Target, phosphopantetheine adenylyltransferase from a Clostridiaceae bacterium: MDRLVYSGTFDPFTNGHLDIALRAAKLCSELIILVLNNADKKSLFSFPERLDMIREIVAEQDNIRVDSWPGLLVDYCEKNKVTAIVRGLRSESDFHYERIMAVNNQKMLPECETIFMTASPEYSYISSTMVRTVASFGGNIDHLVPARIASIVADKMKEC

Starting minibinder, 78 residues: QRRRRRDFSKEERERLMKERMQEALEKLKKSGNSEKAEKIMKVLKKGDDNVALELLALALAGDDDDFDDLLDFFKKFQ

In silico complex, binder last:
């Protein structure tokens, strides 16, 4: 049984993230979308808010589970018998950093692989940072994030 | 003091957005990114405000590859 994890801060979850998640879910028995927290970094959405939004987005996917983890990714992977970590790649600079992280993770948990999945062309420019920037200008984000969360994200930025 | 965005009418929000974009475009010109600023201005003049703002966000982040990819994608699928 292949269990994959797709991890990130997802603040917020984007159409780019959804693309990777749905494609990864086709390659395994179960995909865990894992929300990581950076306790030292200010986030737009709280842990519970991010979890609730992602669960609503993927509710119709029988083999996707959503979870959060405050600690090291490799500890989660060991505890949950994850066979591979999925990472999305949008650029050569992404690969440089992701390769370093993959090597470090393999040293700590040799039985857990890292799989890279390239972003689909129409989504490769989308990031949580772009979503937050466009929303902060009052711009339209309907095509950048899943429809179920677009108003939530837009309304959150109106409070700033 | 600054008003919260939720207090603005739709028309006021659009005007404020365009004012903020213009300010950011001037900063791009001054920081040595005049070529990107001109490309964004051309998209904005065509009336593609969403694409222009996305290009601006990428330019502000220094994401040159994604900027070029989005611009090429926009031209291809007009």
């Amino acid at each position: 049984m292949d269990r994959l994890v797709y991890s990130g801060t997802f603040d917020p979850f984007t159409n780019g993230h959804l693309d990777i998640a749905l494609r990864a879910a086709k390659l395994c028995s179960e995909l865990i979308i894992l929300v990581l927290n950076n306790a030292d970094k200010k986030s737009l959405f709280s842990f519970p808010e991010r979890l609730d939004m992602i669960r609503e987005i993927v509710a119709e996917q029988d083999n996707i589970r959503v979870d959060s983890w405050p600690g090291l990714l490799v500890d989660y992977c060991e505890k949950n018998k994850v066979t591979a970590i999925v990472r999305g790649l949008r650029s050569e600079s992404d690969f440089h950093y992701e390769r370093i992280m993959a090597v470090n993770n393999q040293k700590m948990l040799p039985e857990c692989e890292t799989i890279f999945m390239t972003a689909s062309p129409e989504y490769s420019y989308i990031s949580s940072t772009m979503v937050r920037t466009v929303a902060s200008f009052g711009g339209n984000i309907d095509h950048l994030v899943p429809a179920r969360i677009a108003s939530i994200v837009a309304d959150k930025m109106k409070e700033c | 003091q600054r008003r919260r965005r939720r207090d603005f009418s739709k028309e006021e929000r659009e005007r404020l957005m365009k004012e903020r974009m213009q300010e950011a475009l001037e900063k791009l010109k001054k920081s040595g990114n005049s070529e990107k600023a001109e490309k964004i201005m051309k998209v904005l003049k065509k009336g593609d405000d969403n694409v222009a703002l996305e290009l601006l966000a990428l330019a502000l982040a220094g994401d040159d590859d994604d900027f070029d990819d989005l611009l090429d994608f926009f031209k291809k699928f007009q």

The site combined a target helix bearing Met130, Thr133, Val134 and Phe137 with loops bearing Arg90, Tyr125 and His143. Binder helices 1 and 3 gathered around Phe137, while helix 4 faced Tyr125 and Arg90. All structures and binding outcomes here are predictions from modelled interfaces, not measurements. Each variant was built on the baseline, the best design so far.

## Variant 1: R5D and L70F

Binder loop residue Arg5 hydrogen-bonded to the target's Ser136 backbone and touched Lys158; Leu70, in helix 4, lay against Tyr125. Predicted binding after the swaps was on par with the baseline, which stayed. Asp5 made no steady contact and Phe70 kept Tyr125, suggesting that Arg5's contacts were dispensable.

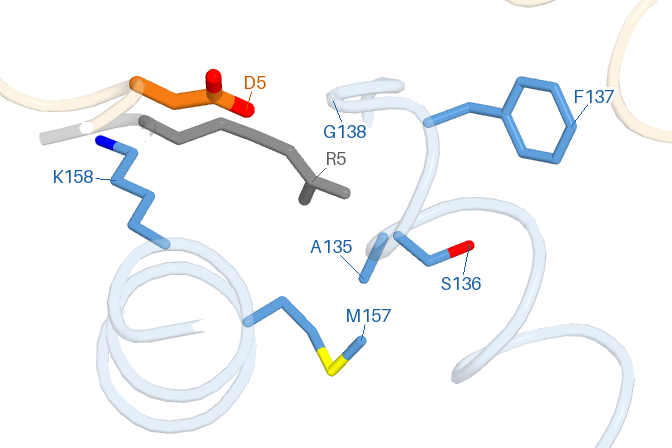
R5D with target Ser136 and Lys158, showing the old side chain in gray, the new in orange and target residues in blue. These views use one predicted model apiece and draw its polar contacts as dashes; the description keeps to bonds found in a majority of the models.

## Variant 2: F73Y

Phe73, in binder helix 4, rested against target Glu122. The swap roughly matched the baseline in the model and was not kept. Tyr73 had no lasting target contact, so the Glu122 contact probably mattered little.

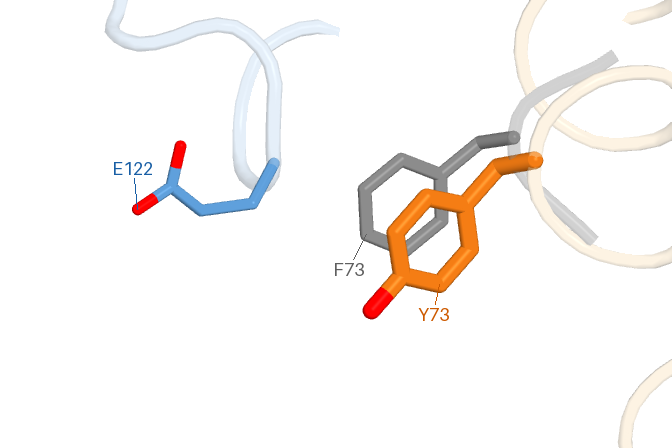
F73Y with target Glu122.

## Variant 3: L70N and F73H

Binder Leu70 and Phe73 touched target Tyr125 and Glu122, respectively. This variant was predicted to bind about as tightly as the baseline, which stayed. Asn70 still met Tyr125, while His73 only grazed Pro121 and Glu122. Binder Asp66 lost its salt bridge to Arg90, apparently without net cost.

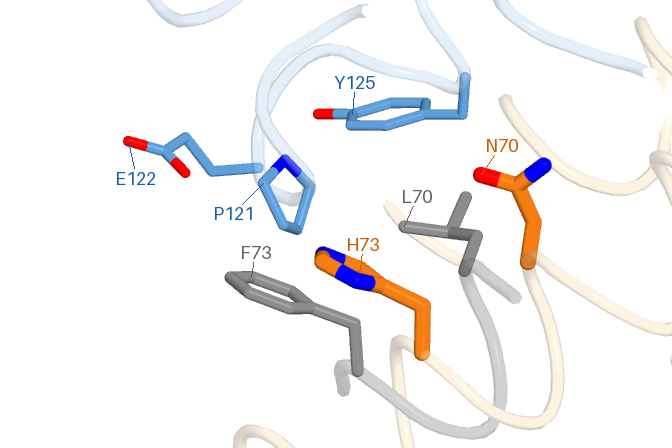
L70N and F73H with target Pro121, Glu122 and Tyr125.

## Variant 4: L56R and A57P

In binder helix 3, Leu56 touched target Phe137 and Ala57 touched Thr133. The variant fell far below the baseline in predicted binding and was dropped. It could not be placed reliably on the target. Proline may have disrupted the helix, or arginine's charge may have suited the aromatic contact poorly.

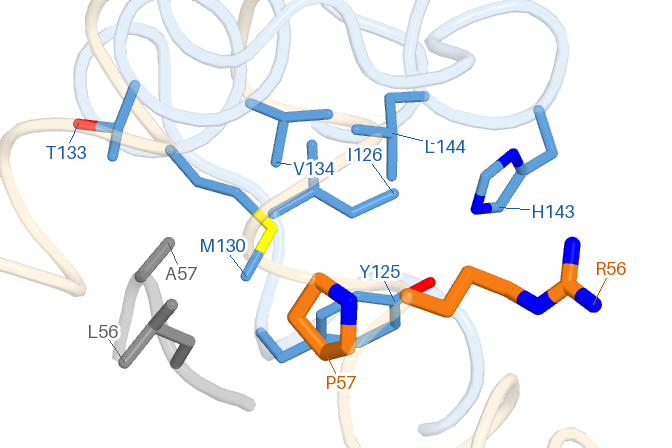
L56R and A57P laid onto the baseline's pose, with target Met130, Thr133 and Val134.

## Variant 5: D65E

Asp65, in binder helix 4, had no steady target contact. With the swap in place, the modelled target was engaged about as well as before, and the baseline stayed. The longer Glu65 reached target Ser91, a contact that seemed to add little.

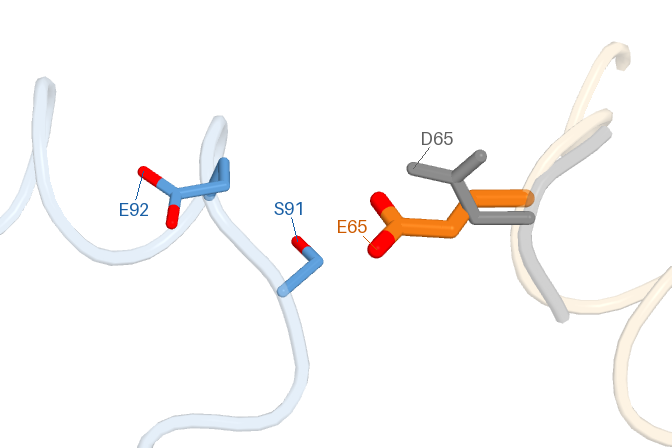
D65E with target Ser91 and Glu92.

## Variant 6: L53V and A57Y

Binder Leu53, in helix 3, lay against target Val134 and Phe137, and Ala57 against Thr133. The predicted interaction lost much of the baseline's strength, and the pair was discarded. No dependable binding arrangement emerged. Tyrosine may have been too bulky for alanine's space, though the shorter valine could also have contributed.

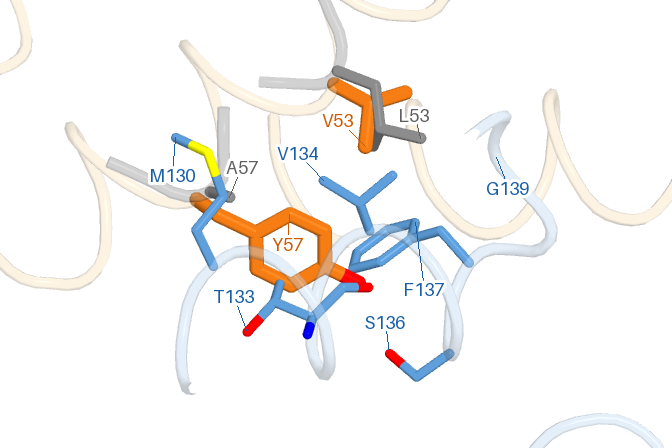
L53V and A57Y laid onto the baseline's pose, with target Thr133, Val134 and Phe137.

## Variant 7: M21R

Met21, in binder helix 1, touched target Phe137. Computed binding was about level with the baseline, so methionine stayed. Arg21 kept that contact and hydrogen-bonded to Phe137's backbone. Losses elsewhere, including binder Leu53's contact with Val134, may have offset the new bond.

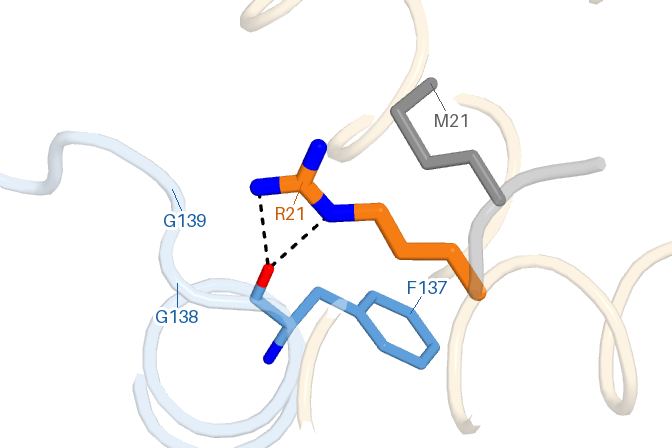
M21R with target Phe137, Gly138 and Gly139.

## Variant 8: R5P and D66A

Binder Arg5 contacted target Ser136 and Lys158; Asp66, in helix 4, formed a salt bridge with Arg90 and touched Tyr125. The pair far outperformed the baseline in the model, and both swaps were carried forward.

Pro5 made no steady contact, and Ala66 kept Tyr125. Binder Asp63 took over Arg90, Asp65 met Ser91 and Asp69 hydrogen-bonded to Ser124, although Glu54 lost its bond to Tyr125. Removing one acid from a crowded cluster may have let its neighbours settle better, but neither swap was tested alone.

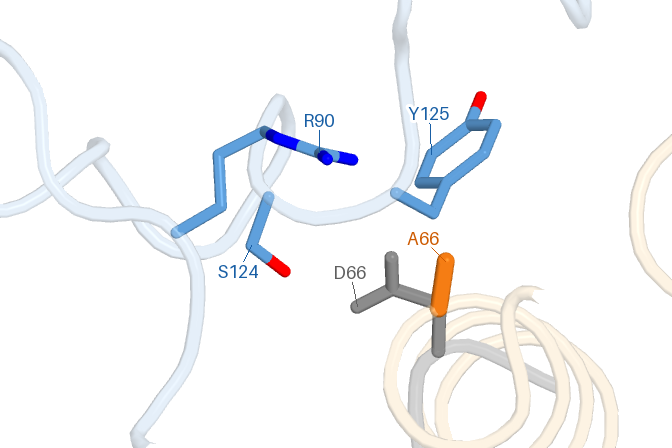
D66A with target Arg90, Ser124 and Tyr125.

## Variant 9: L53I and L70T

Binder Leu53 touched target Val134 and Phe137, and Leu70 touched Tyr125. This variant was predicted to bind far less tightly than the new baseline and was dropped. Ile53 added Gly139 to its contacts, but Thr70 left Tyr125 and binder Asp63 lost Arg90. Both new side chains branch near the backbone, which may have suited these helices poorly.

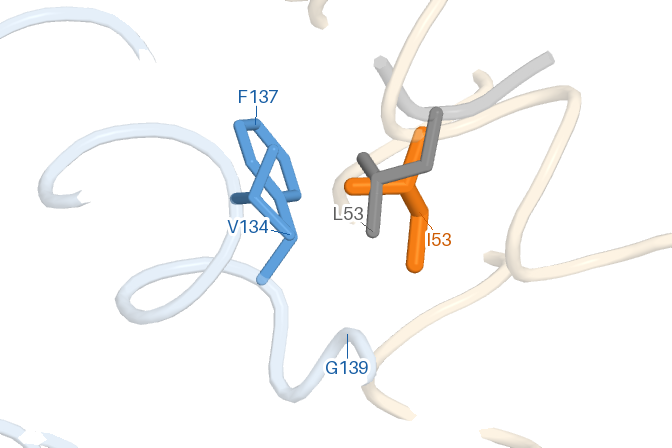
L53I with target Val134, Phe137 and Gly139.

## Variant 10: E54I

Glu54, in binder helix 3, hydrogen-bonded to target His143 and touched Leu144. The variant underperformed the baseline by a wide predicted margin and was set aside. Ile54 touched Tyr125, Met130 and Leu144, but its side chain could not hydrogen-bond. Extra hydrophobic contact apparently did not replace the polar link.

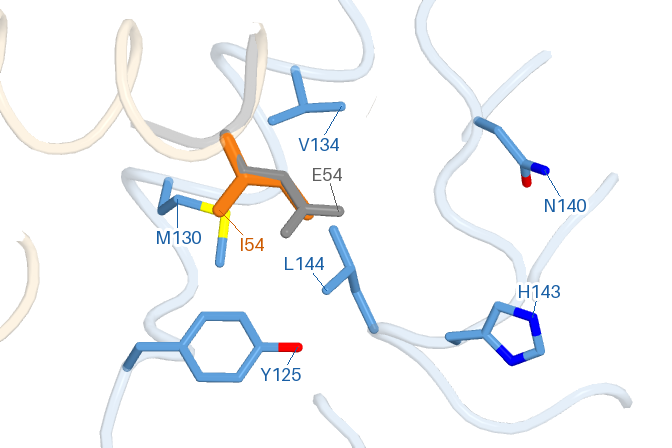
E54I with target Tyr125, Met130, His143 and Leu144.

## Variant 11: D65V and A66E

Binder Asp65 touched target Ser91, and Ala66 touched Tyr125. With both swaps, modelled engagement was worse, and the baseline stayed. Val65 only brushed Ser91. Glu66 kept Tyr125 and formed a salt bridge with Arg90, but sat near target Asp94, where repulsion may have outweighed the gain.

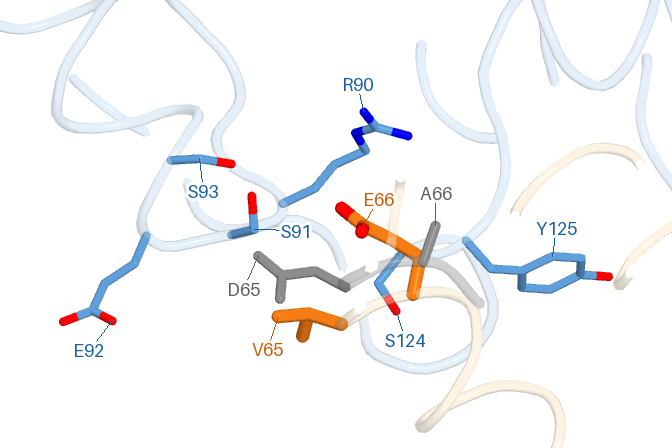
D65V and A66E with target Arg90, Ser91 and Tyr125.

## Variant 12: L53V

Binder Leu53 sat against target Val134 and Phe137. The predicted interaction lost strength against the baseline, so leucine stayed. Val53 kept both partners, but its shorter side chain probably fitted them less snugly.

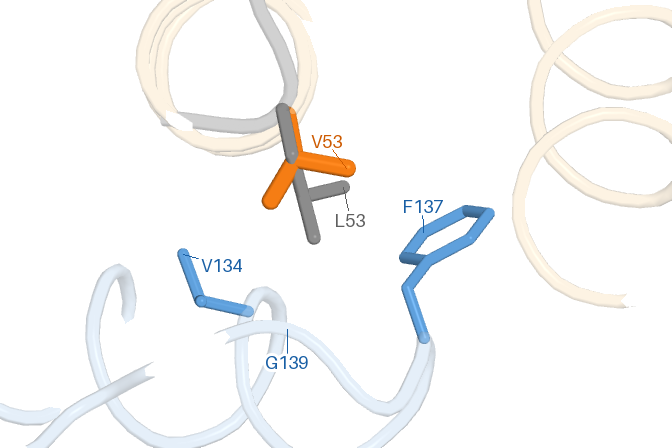
L53V with target Val134, Phe137 and Gly139.

## Variant 13: A66Q and L70S

Binder Ala66 and Leu70 both touched target Tyr125. Predicted binding was worse than the baseline's, and neither swap was kept. Gln66 hydrogen-bonded to Arg90's backbone instead, Ser70 scarcely reached Tyr125, and binder Leu58 lost it too. Reduced cover of that ring was a plausible cause.

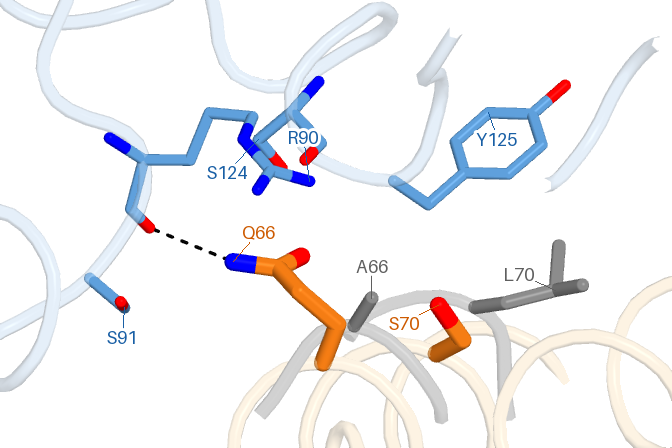
A66Q and L70S with target Arg90 and Tyr125.

## Variant 14: D63E

Binder loop residue Asp63 formed a salt bridge with target Arg90. The swap outperformed the baseline in the model and was carried forward. Glu63 kept the bridge and added a hydrogen bond to target Ser127. Its extra methylene probably put both partners within reach.

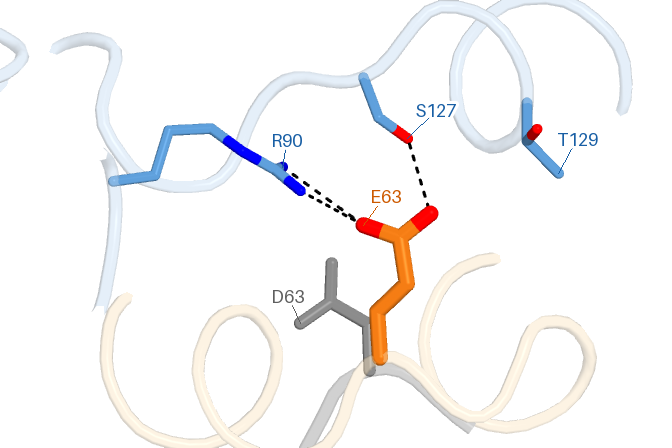
D63E with target Arg90, Ser127 and Thr129.

## Variant 15: M21L and E63D

Binder Met21 touched target Phe137, while Glu63 held Arg90 and Ser127. This variant was predicted to bind far less tightly than the baseline and was discarded. Leu21 only skimmed Phe137, and Asp63 kept Arg90 but lost Ser127. Undoing the previous gain likely explained part of the drop, and leucine's shorter reach may have added to it.

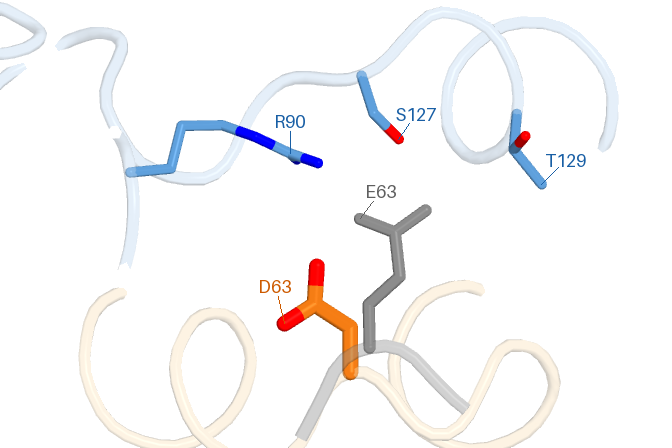
E63D with target Arg90, Ser127 and Thr129.

## Variant 16: D65E

Binder Asp65 now touched target Ser91 and hydrogen-bonded to Ser93. The variant underperformed the baseline in predicted binding and was dropped. Glu65 bonded to both serines, but binder Asn50 lost its hold on target Asn140. Neutral earlier, the extra length may have shifted the binder once position 65 was already engaged.

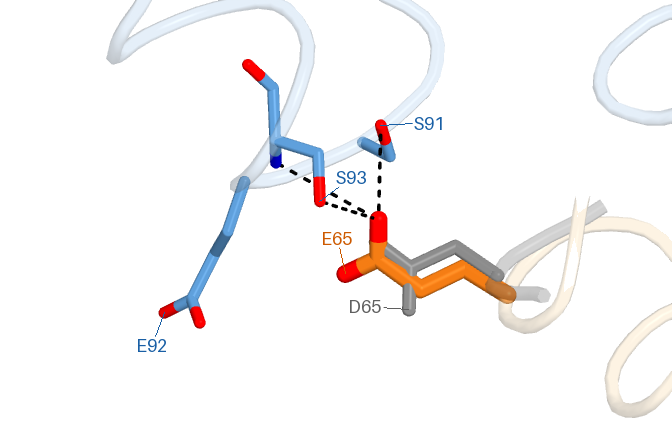
D65E with target Ser91, Glu92 and Ser93.

## Variant 17: L70M

Binder Leu70 rested on target Tyr125. With methionine there, modelled engagement was far worse, and the baseline stayed. Met70 still touched Tyr125, while binder Asn50 lost Asn140 and Glu54 lost Met130. The local contacts did not explain so large a drop.

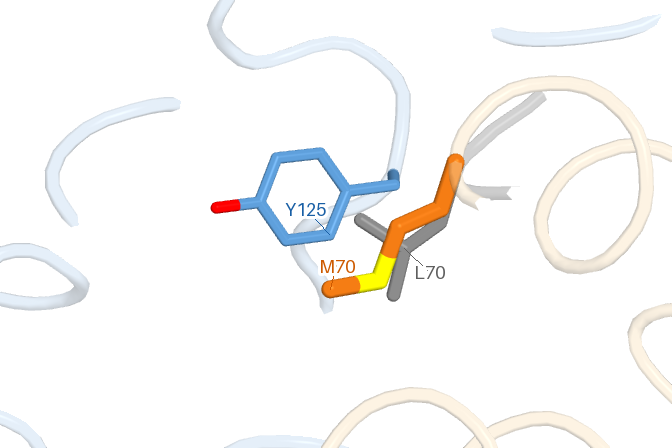
L70M with target Tyr125.

## What the target wants from a binder

The best design carried R5P, D66A and D63E, and its predicted binding was far better than the starting design's.

Final sequence: QRRRPRDFSKEERERLMKERMQEALEKLKKSGNSEKAEKIMKVLKKGDDNVALELLALALAGEDDAFDDLLDFFKKFQ

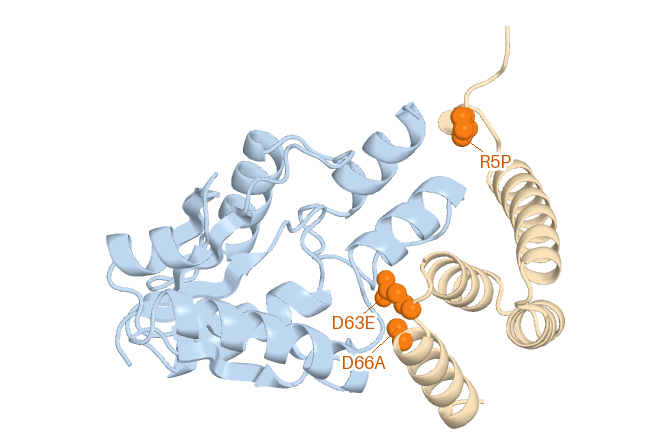
The final complex, with the target pale blue, the binder pale orange and side chains changed from the start as orange spheres.

The predictions favored a largely hydrophobic cradle for target Phe137, formed by binder Met17, Arg20, Met21, Leu53 and Leu56. Leucine beat valine at 53, and position 21 tolerated another long side chain, arginine. Small Ala57 lay against target Met130 and Thr133, while binder Leu58, Ala66 and Leu70 covered Tyr125.

Among the binder's polar contacts, the predictions favored glutamate at 54 for target His143, glutamate at 63 for Arg90 and Ser127, and aspartate at 65 for Ser91 and Ser93. Binder Arg20 and Asn50 held the target backbone at Ser136 and Asn140.

They argued against trading Glu54's hydrogen bond for hydrophobic contact, and against replacing Leu70, which tolerated change only in the starting design. On the weaker evidence of paired swaps, they also disfavored leucine at 21, arginine at 56, proline or tyrosine at 57, and larger polar side chains at 66.